Q: What chemical problem does this site pose?

A: The target, a DUF4314 domain-containing protein from Actinomycetes, mixes exposed aromatic and aliphatic side chains with acidic ones across its strands and loops. A binder has to cover the greasy patches while offering partners to the charges and backbone groups beside them. All structures and binding effects here are computed, not measured, and may be mistaken.

Q: The target sequence is: MTPGQRVRLIATSYPYTTLRPGVLGTVAFVDDLGTVHVDWDTGSNLGLIPGEDSWETLPTEKPEK

The starting design, an 84-residue minibinder, is: GNSSSEEEVPIIIPIPEPNGEPGNRIAAWVPASLSSRLREKIEELAEEVIEEELRRRGGVYSNELVKAVASKLSSRIKELLAAQ

Predicted starting complex, target first:
């Protein structure tokens, strides 16, 4: 994961989140422990934990070629 | 190469928001074989680091808070595991 990648949330194991499946966000950074932090379009900062959460990376510019 | 290749599991560490609601969490990845005692020590360590960083920052949750917590925990956990 690299900063600036667009992602869509599929599922999260964090029960206190207000995020819903399908929400879009932009990767902000990956922390030193490996959690992927996302600036969600709703304003949330919920991190994604590999193996605990599911998301998909969206293509941004590549299909035009 | 590697002398040991072991399955890792996450320790989920909540990062409380100033409102008293956990808004986020991070995961520290440790060997699945880690003792219960060391897991508890890591959890205690994580709480201490989070409280200290929040205090240094006036209780403000930010990307910089999370970076600092994760960096400090990464170093402290590596030291703890190396002592084993």
């Amino acid at each position: 994961m690299t900063p600036g990648q667009r992602v869509r949330l599929i599922a999260t194991s964090y029960p206190y989140t207000t995020l819903r499946p399908g929400v879009l966000g932009t990767v902000a950074f990956v922390d030193d422990l490996g959690t992927v932090h996302v600036d969600w379009d709703t304003g949330s900062n919920l991190g994604l934990i590999p193996g605990e959460d599911s998301w998909e990376t969206l293509p941004t510019e590549k299909p035009e070629k | 190469g590697n002398s040991s290749s072991e399955e890792e599991v996450p320790i989920i560490i909540p990062i409380p928001e100033p409102n008293g609601e956990p808004g986020n969490r991070i995961a520290a990845w440790v060997p699945a074989s880690l003792s219960s005692r060391l897991r508890e020590k890591i959890e205690e360590l994580a709480e201490e680091v989070i409280e200290e960083e929040l205090r240094r920052r006036g209780g403000v949750y930010s990307n910089e808070l999370v970076k600092a917590v994760a960096s400090k925990l990464s170093s402290r956990i590596k030291e703890l595991l190396a002592a084993q």

How do they meet?

A: In the model, the binder's second strand lies against the target and its second helix covers the area around target Phe29 and Leu33. This design is the first reference, and each round changes the current reference.

Q: Which direction does predicted binding move with Arg25Lys, Ala27Tyr, Ala28Leu and Leu73Phe?

A: Downward. Binder Arg25, in the second strand, forms a salt bridge with target Asp53 and hydrogen bonds to Thr12 and the Gly47 backbone. Lysine keeps the charge but only rests against target Leu46. Binder position 27 also loses its backbone bond to target Thr35. Either loss could matter.

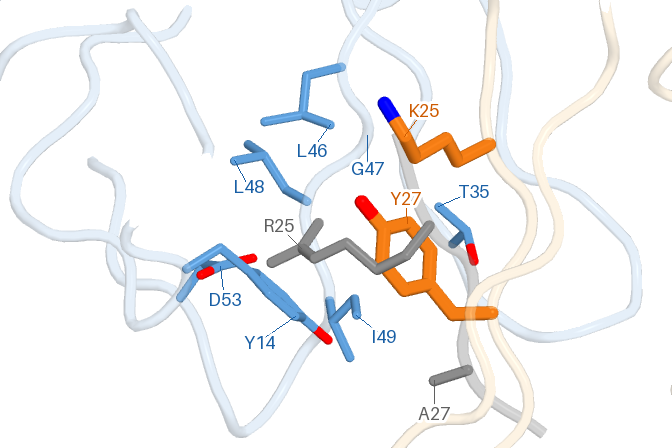
Arg25Lys and Ala27Tyr near target Tyr14, Thr35 and Asp53, with old side chains gray, new ones orange and target residues blue. The close-ups each come from a single predicted structure, whose polar contacts are dashed; some don't hold up in repeat predictions, and the text doesn't count them.

Q: Are Arg25Gln, Ala27Tyr, Lys67Trp and Ala70Tyr likely to hurt the interaction?

A: Yes, the prediction is far worse, with no reliable placement of the binder. Glutamine cannot form a salt bridge with target Asp53, and large aromatics replace alanines that face target Ile49 and Leu33. Lost charge and crowding are both plausible causes.

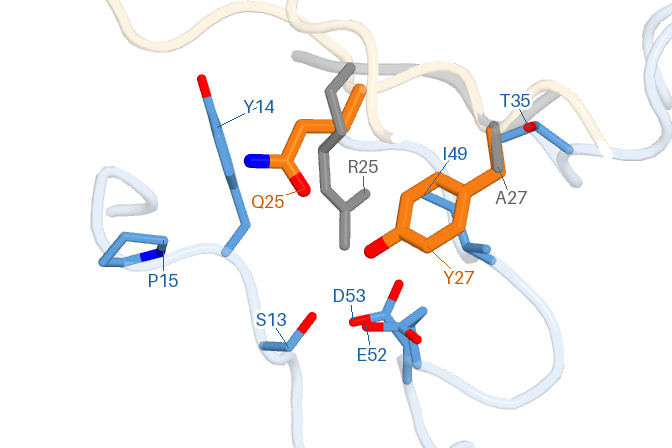
Arg25Gln and Ala27Tyr, overlaid on the reference pose, near target Tyr14, Ile49 and Asp53.

Q: Verdict on Arg25Ser, Ile26Lys, Val66Arg and Leu73Phe?

A: Predicted to be strongly detrimental, and the binding geometry becomes uncertain. Serine is probably too short to reach arginine's partners. Binder Ile26 and Val66 lie against target Leu33 and Phe29 respectively, so their replacements bring charge to greasy surfaces.

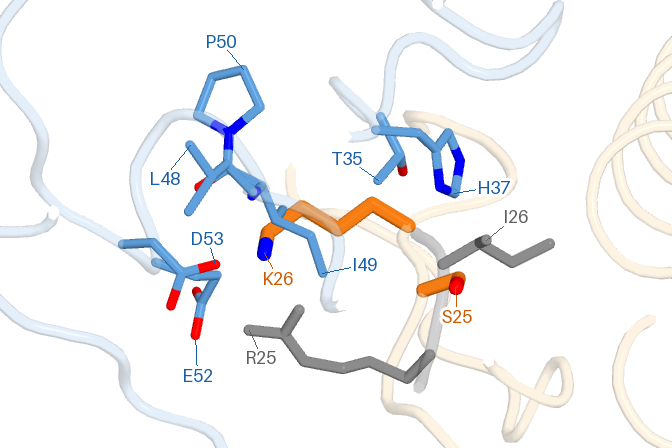
Arg25Ser and Ile26Lys, overlaid on the reference pose, near target Thr35, Ile49 and Asp53.

Q: Do Arg25His, Ala28Val, Lys67Asn and Ala70Ile sacrifice binding strength?

A: Yes, much of the predicted strength, and no trustworthy complex emerges. Histidine is shorter than arginine and mostly neutral, asparagine lacks the long chain that binder Lys67 lays on target Phe29, and branched residues replace the alanines beside target Leu33. The blame cannot be divided.

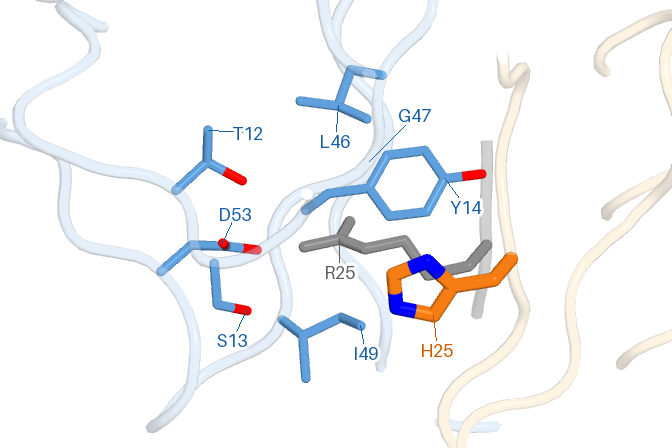
Arg25His, overlaid on the reference pose, near target Thr12, Tyr14 and Asp53.

Q: Is Pro18Lys a help, a hindrance or neither?

A: Neither, by prediction. Neither residue holds a steady target contact from this binder loop, which may explain the indifference. The starting design remains the reference.

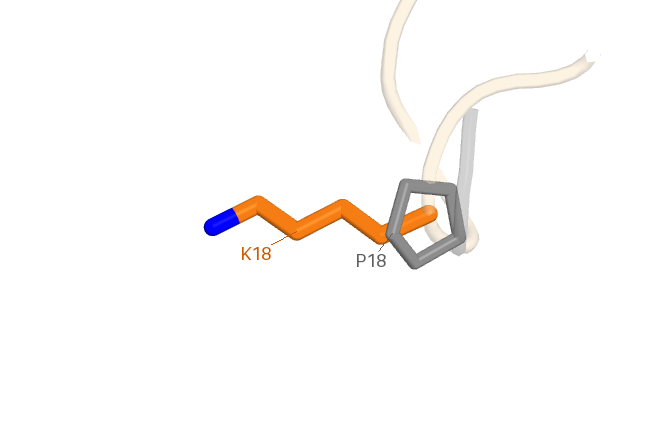
Pro18Lys, with no target residue close enough to be drawn.

Q: Which way does modelled binding go with Ile12Met, Ala28Lys, Ala70Phe and Ser71Arg?

A: Sharply downward, without a dependable pose. Binder Ala28 and Ala70 both touch target Leu33, where a charge and a bulky ring may fit poorly. Binder Ser71, which hydrogen-bonds to target Asp32, is replaced too.

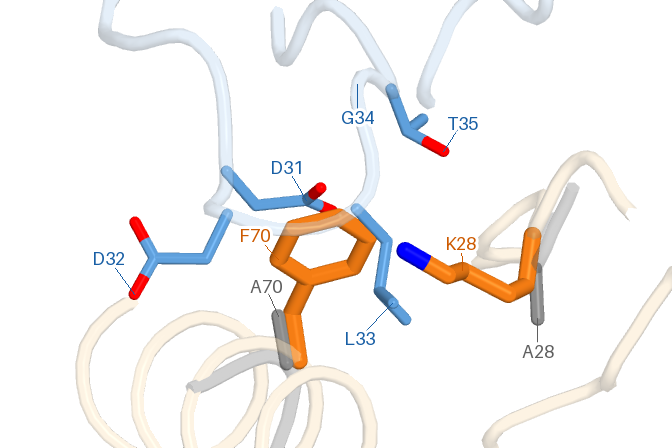
Ala70Phe and Ala28Lys, overlaid on the reference pose, near target Asp31, Asp32 and Leu33.

Q: Should Pro10Ala, Asn24Arg, Ala28Glu and Leu73Asn be expected to hurt?

A: Yes, badly, and the model cannot settle the binder's position. Binder Asn24 hydrogen-bonds to the backbone of target Asn45 and Gly47, an arrangement that the longer arginine may not reproduce. The changes at 28 and 73 also put polar groups beside hydrophobic target Leu33.

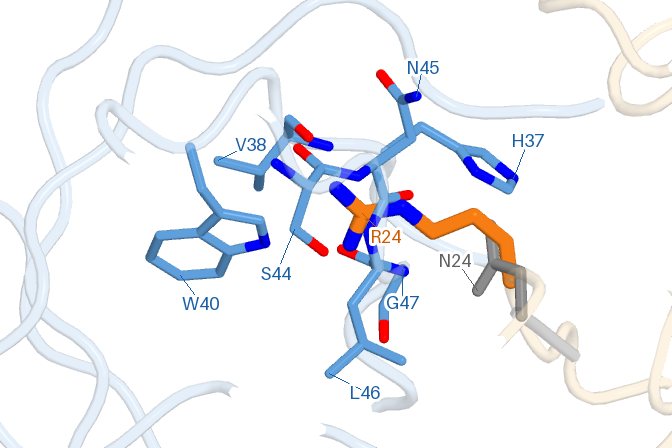
Asn24Arg, overlaid on the reference pose, near target Asn45, Leu46 and Gly47.

Q: Verdict on Pro22Ala, Ile26Val, Lys67Asp and Leu73Pro?

A: Very detrimental in the prediction, again with no credible docking. Proline at 73 probably disrupts the binder's second helix, and aspartate at 67 brings negative charge toward an acidic target. The other changes trim side chains that touch target Tyr16 and Leu33.

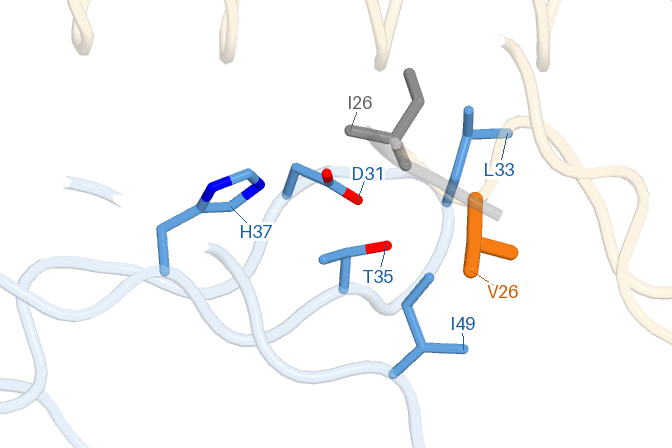
Ile26Val, overlaid on the reference pose, near target Leu33, Thr35 and His37.

Q: Do Pro18Lys, Glu21Leu, Gly23Leu and Lys72Arg cost binding strength?

A: No, predicted strength improves. In the binder loop, Gly23 grazes target Tyr14 and Leu46, while leucine extends that light contact to Tyr16, Thr17 and Asn45. Binder Asn24 also settles against target Asn45. The other changed positions make no steady contact. Better coverage of the tyrosines may contribute, but no change is isolated. All four enter the new reference.

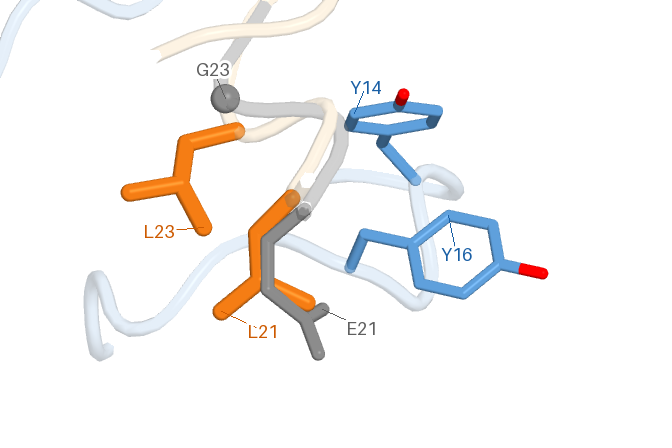
Gly23Leu and Glu21Leu near target Tyr14 and Tyr16.

Q: Help, hindrance or neither for Glu8Arg, Trp29Arg, Leu34Lys and Ala46Arg?

A: A predicted help. Binder position 29 trades contact with target Pro50 for a faint touch on Glu52, and the other changed residues hold no steady contact. Elsewhere, binder Glu17 engages target Ser44 and the Asn45 backbone, and Arg25 regains a bond to Thr12. The binder's second strand gives up contacts with target Leu33 and its backbone bond to Thr35. Added positive charge may suit this acidic target, though that is an inference. This becomes the reference.

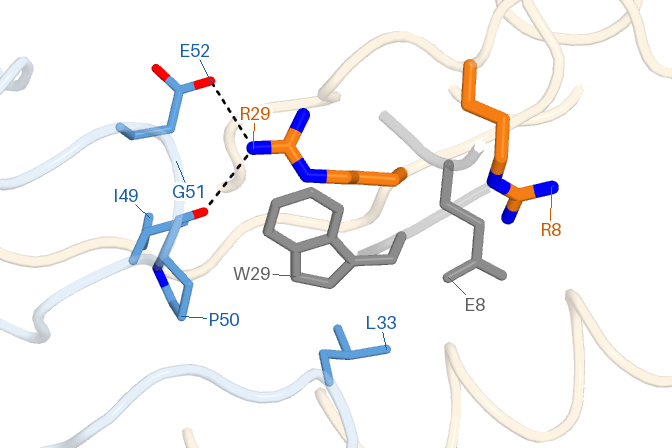
Trp29Arg and Glu8Arg, with target Pro50 and Glu52 among the residues shown.

Q: Which direction does predicted binding take with Glu17Tyr, Lys18Glu, Leu23Ile and Ser74Ala?

A: Downward. Binder Glu17 loses its hydrogen bonds to target Ser44 and Asn45, position 18 loses the bond that lysine now makes to the Gly43 backbone, and Ile23 only brushes Tyr16. Binder Ala74 still touches target Asp32 but has no hydroxyl to bond with its backbone. These polar losses probably add up.

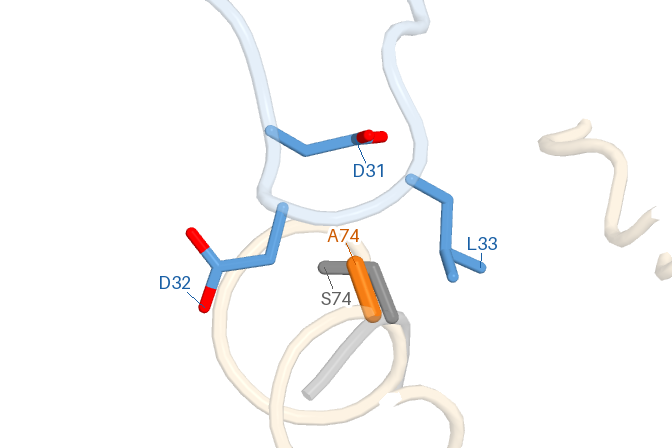
Ser74Ala beside target Asp31, Asp32 and Leu33.

Q: Are Pro14Val, Glu17Tyr, Ala28Phe and Ile77Thr likely to weaken the interaction?

A: Yes, the predicted drop is large. Binder Phe28 makes firmer contact with target Leu33, but Tyr17 again leaves the Ser44 loop, and Thr77 offers Leu33 a less greasy partner. The added aromatic contact apparently cannot compensate.

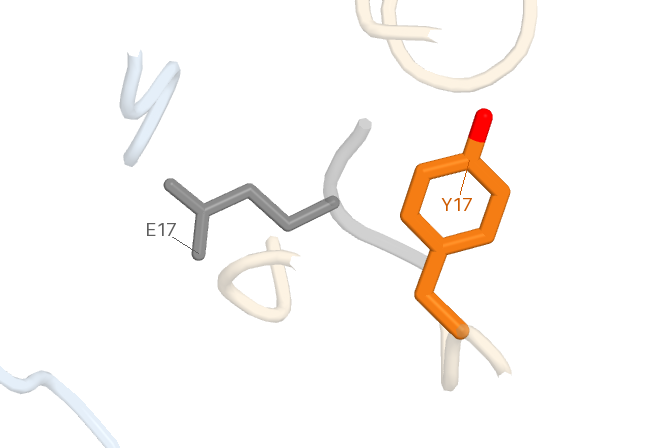
Glu17Tyr, with the old binder overlaid on the new pose and no target residue close enough to be drawn.

Q: Verdict on Ile12Leu, Lys18Tyr, Leu23Thr and Ser74Ala?

A: Detrimental, as modelled. The binder's bonds to the backbone of target Gly43 and Asp32 disappear, and Thr23 only skims Tyr16, where leucine sits firmly. Binder Glu17 is unchanged, so losses of this kind seem costly even with it present.

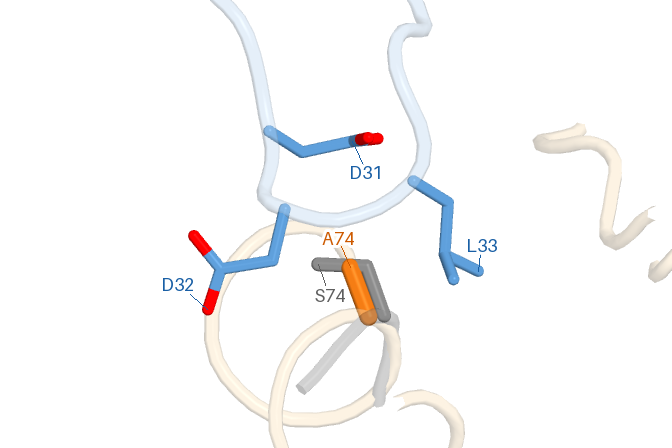
Ser74Ala with target Asp31, Asp32 and Leu33.

Q: Does Ala70Thr sacrifice binding strength?

A: Yes, predicted strength falls steeply from this change alone. Alanine, on the binder's second helix, lightly touches target Phe29, Asp31 and His37. Threonine presses against His37, while binder Glu17, Arg25 and Ile26 lose contacts elsewhere. There seems to be little room here, which fits the poor rounds containing tyrosine, isoleucine or phenylalanine at 70.

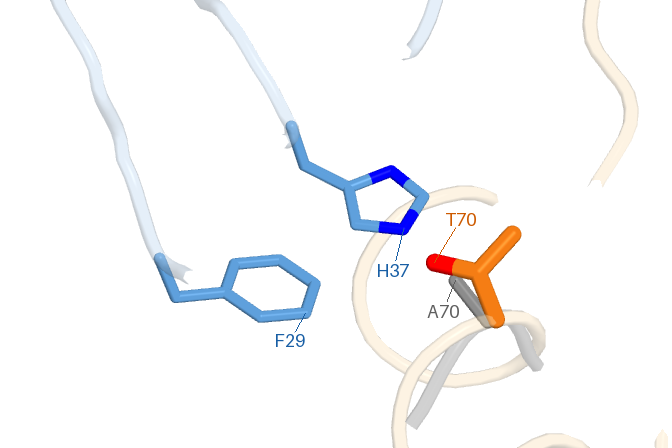
Ala70Thr near target Phe29 and His37.

Q: Does Leu23Tyr help, hinder or do neither?

A: It is predicted to hinder. Both side chains rest against target Tyr16, and binder Lys18 even gains a backbone bond to target Asn45. The contacts do not explain the decline.

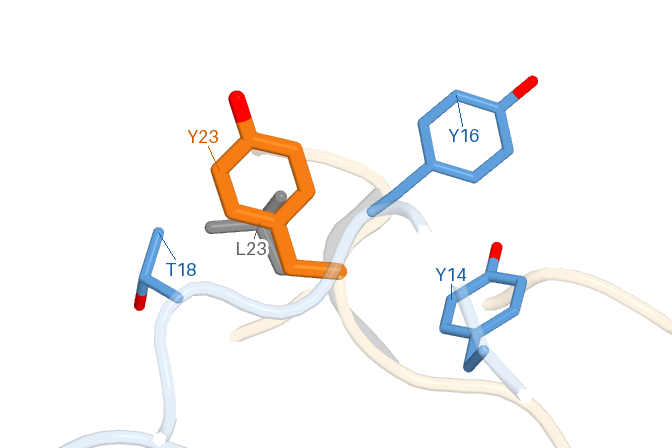
Leu23Tyr near target Tyr14, Tyr16 and Thr18.

Q: Where does modelled binding move with Glu17Tyr, Leu23Ile, Arg25His and Lys67Glu?

A: Far downward. Binder His25 keeps much of arginine's contact, but the salt bridge to target Asp53 becomes an ordinary hydrogen bond. Binder Lys67 pairs with target Asp39 in this reference, and glutamate turns that attraction into likely repulsion. The binder also loses its Glu17 bonds and its firm hold on target Tyr16 through position 23.

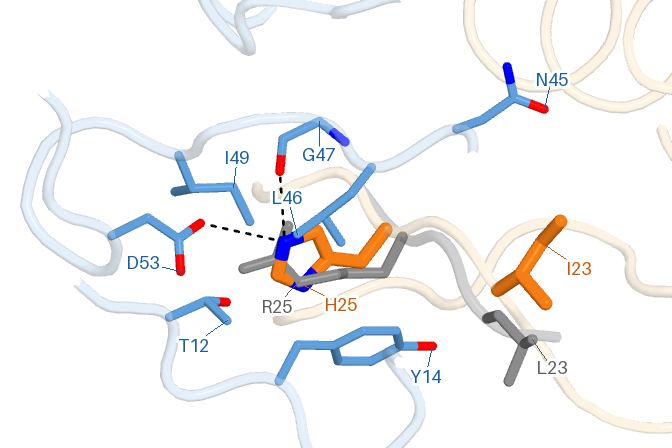
Arg25His and Leu23Ile near target Tyr14, Leu46 and Asp53.

Q: Is Arg29Val likely to hurt?

A: No, the predicted interaction stays about the same. Binder Arg29 only grazes target Glu52, and valine makes no steady contact, so this charge seems dispensable. The reference keeps arginine.

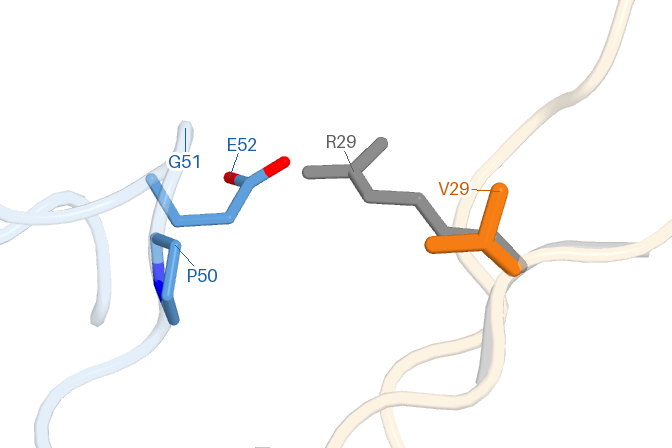
Arg29Val near target Pro50, Gly51 and Glu52.

Q: Verdict on Pro22Glu, Leu23Ile, Arg25Gly and Ser71Ile?

A: Heavily detrimental by prediction, and the binder shifts. Glycine at 25 abandons the bonds to target Asp53 and Gly47, while binder Glu17 and Asn24 lose the target's Asn45 backbone. Binder Glu22 finds new partners, including target Thr17 and Ser44, and Ile71 meets Phe29, but these evidently do not replace the original network.

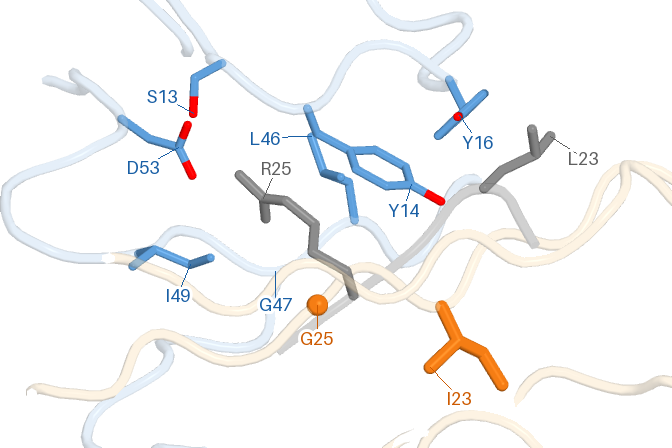
Arg25Gly and Leu23Ile near target Tyr14, Tyr16 and Asp53.

Q: Does Val66Thr give up binding strength?

A: No, predicted strength improves. This position on the binder's second helix now lies against target Asn45, with either side chain. Threonine keeps valine's shape and adds a hydroxyl, which may suit a polar neighbor. No new hydrogen bond appears, however, and binder Arg25 loses its bond to target Thr12, so the contacts leave the gain unexplained. The change is carried forward.

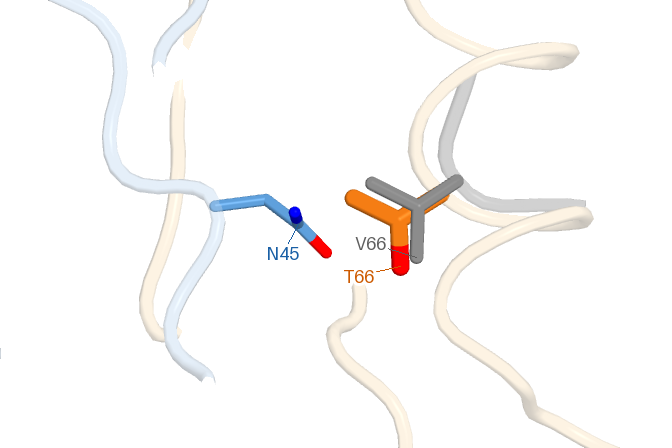
Val66Thr beside target Asn45.

Q: Which design is best overall?

A: The one just formed, which is predicted to bind far better than the start and has a confidently modelled interface. It carries Glu8Arg, Pro18Lys, Glu21Leu, Gly23Leu, Trp29Arg, Leu34Lys, Ala46Arg, Val66Thr and Lys72Arg.

Its sequence is: GNSSSEERVPIIIPIPEKNGLPLNRIAARVPASKSSRLREKIEELREEVIEEELRRRGGVYSNELTKAVASRLSSRIKELLAAQ

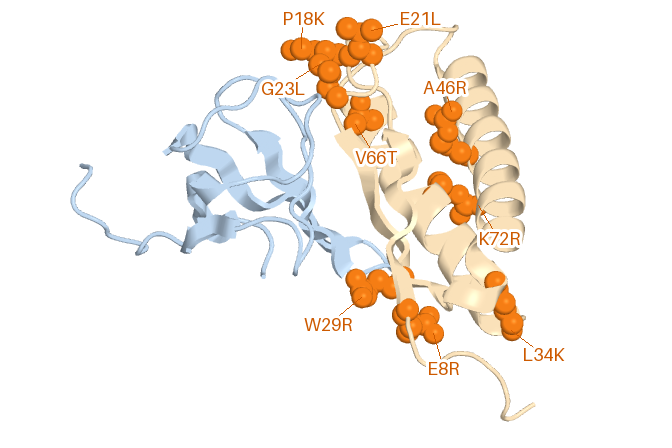
The final complex, with the target pale blue, the binder pale orange and side chains that differ from the start as orange spheres.

Q: What does this target want from a binder?

A: The predictions favor arginine at binder position 25, lying along target Tyr14, Leu46 and Ile49 while bonding to Gly47 and pairing with Asp53. Every round that replaces it fares worse, though always alongside other changes. Binder Glu17 and Asn24 supply hydrogen bonds to the target's loop from Ser44 to Gly47, and the backbone of binder Pro22 bonds to target Tyr14. Nearby, leucine is preferred to tyrosine at binder position 23, and Ala27 sits against target Ile49.

On the binder's second helix, the predictions favor threonine at 66 beside target Asn45, lysine at 67 for Phe29 and Asp39, and a small alanine at 70. Binder Ser74 and Ser75 provide hydrogen bonds to target Asp32, and Ile77 gives Leu33 a hydrophobic partner.

They argue against enlarging binder position 70, placing acid at 67 or proline in that helix, and trading the hydrogen-bonding and salt-bridging side chains for extra bulk.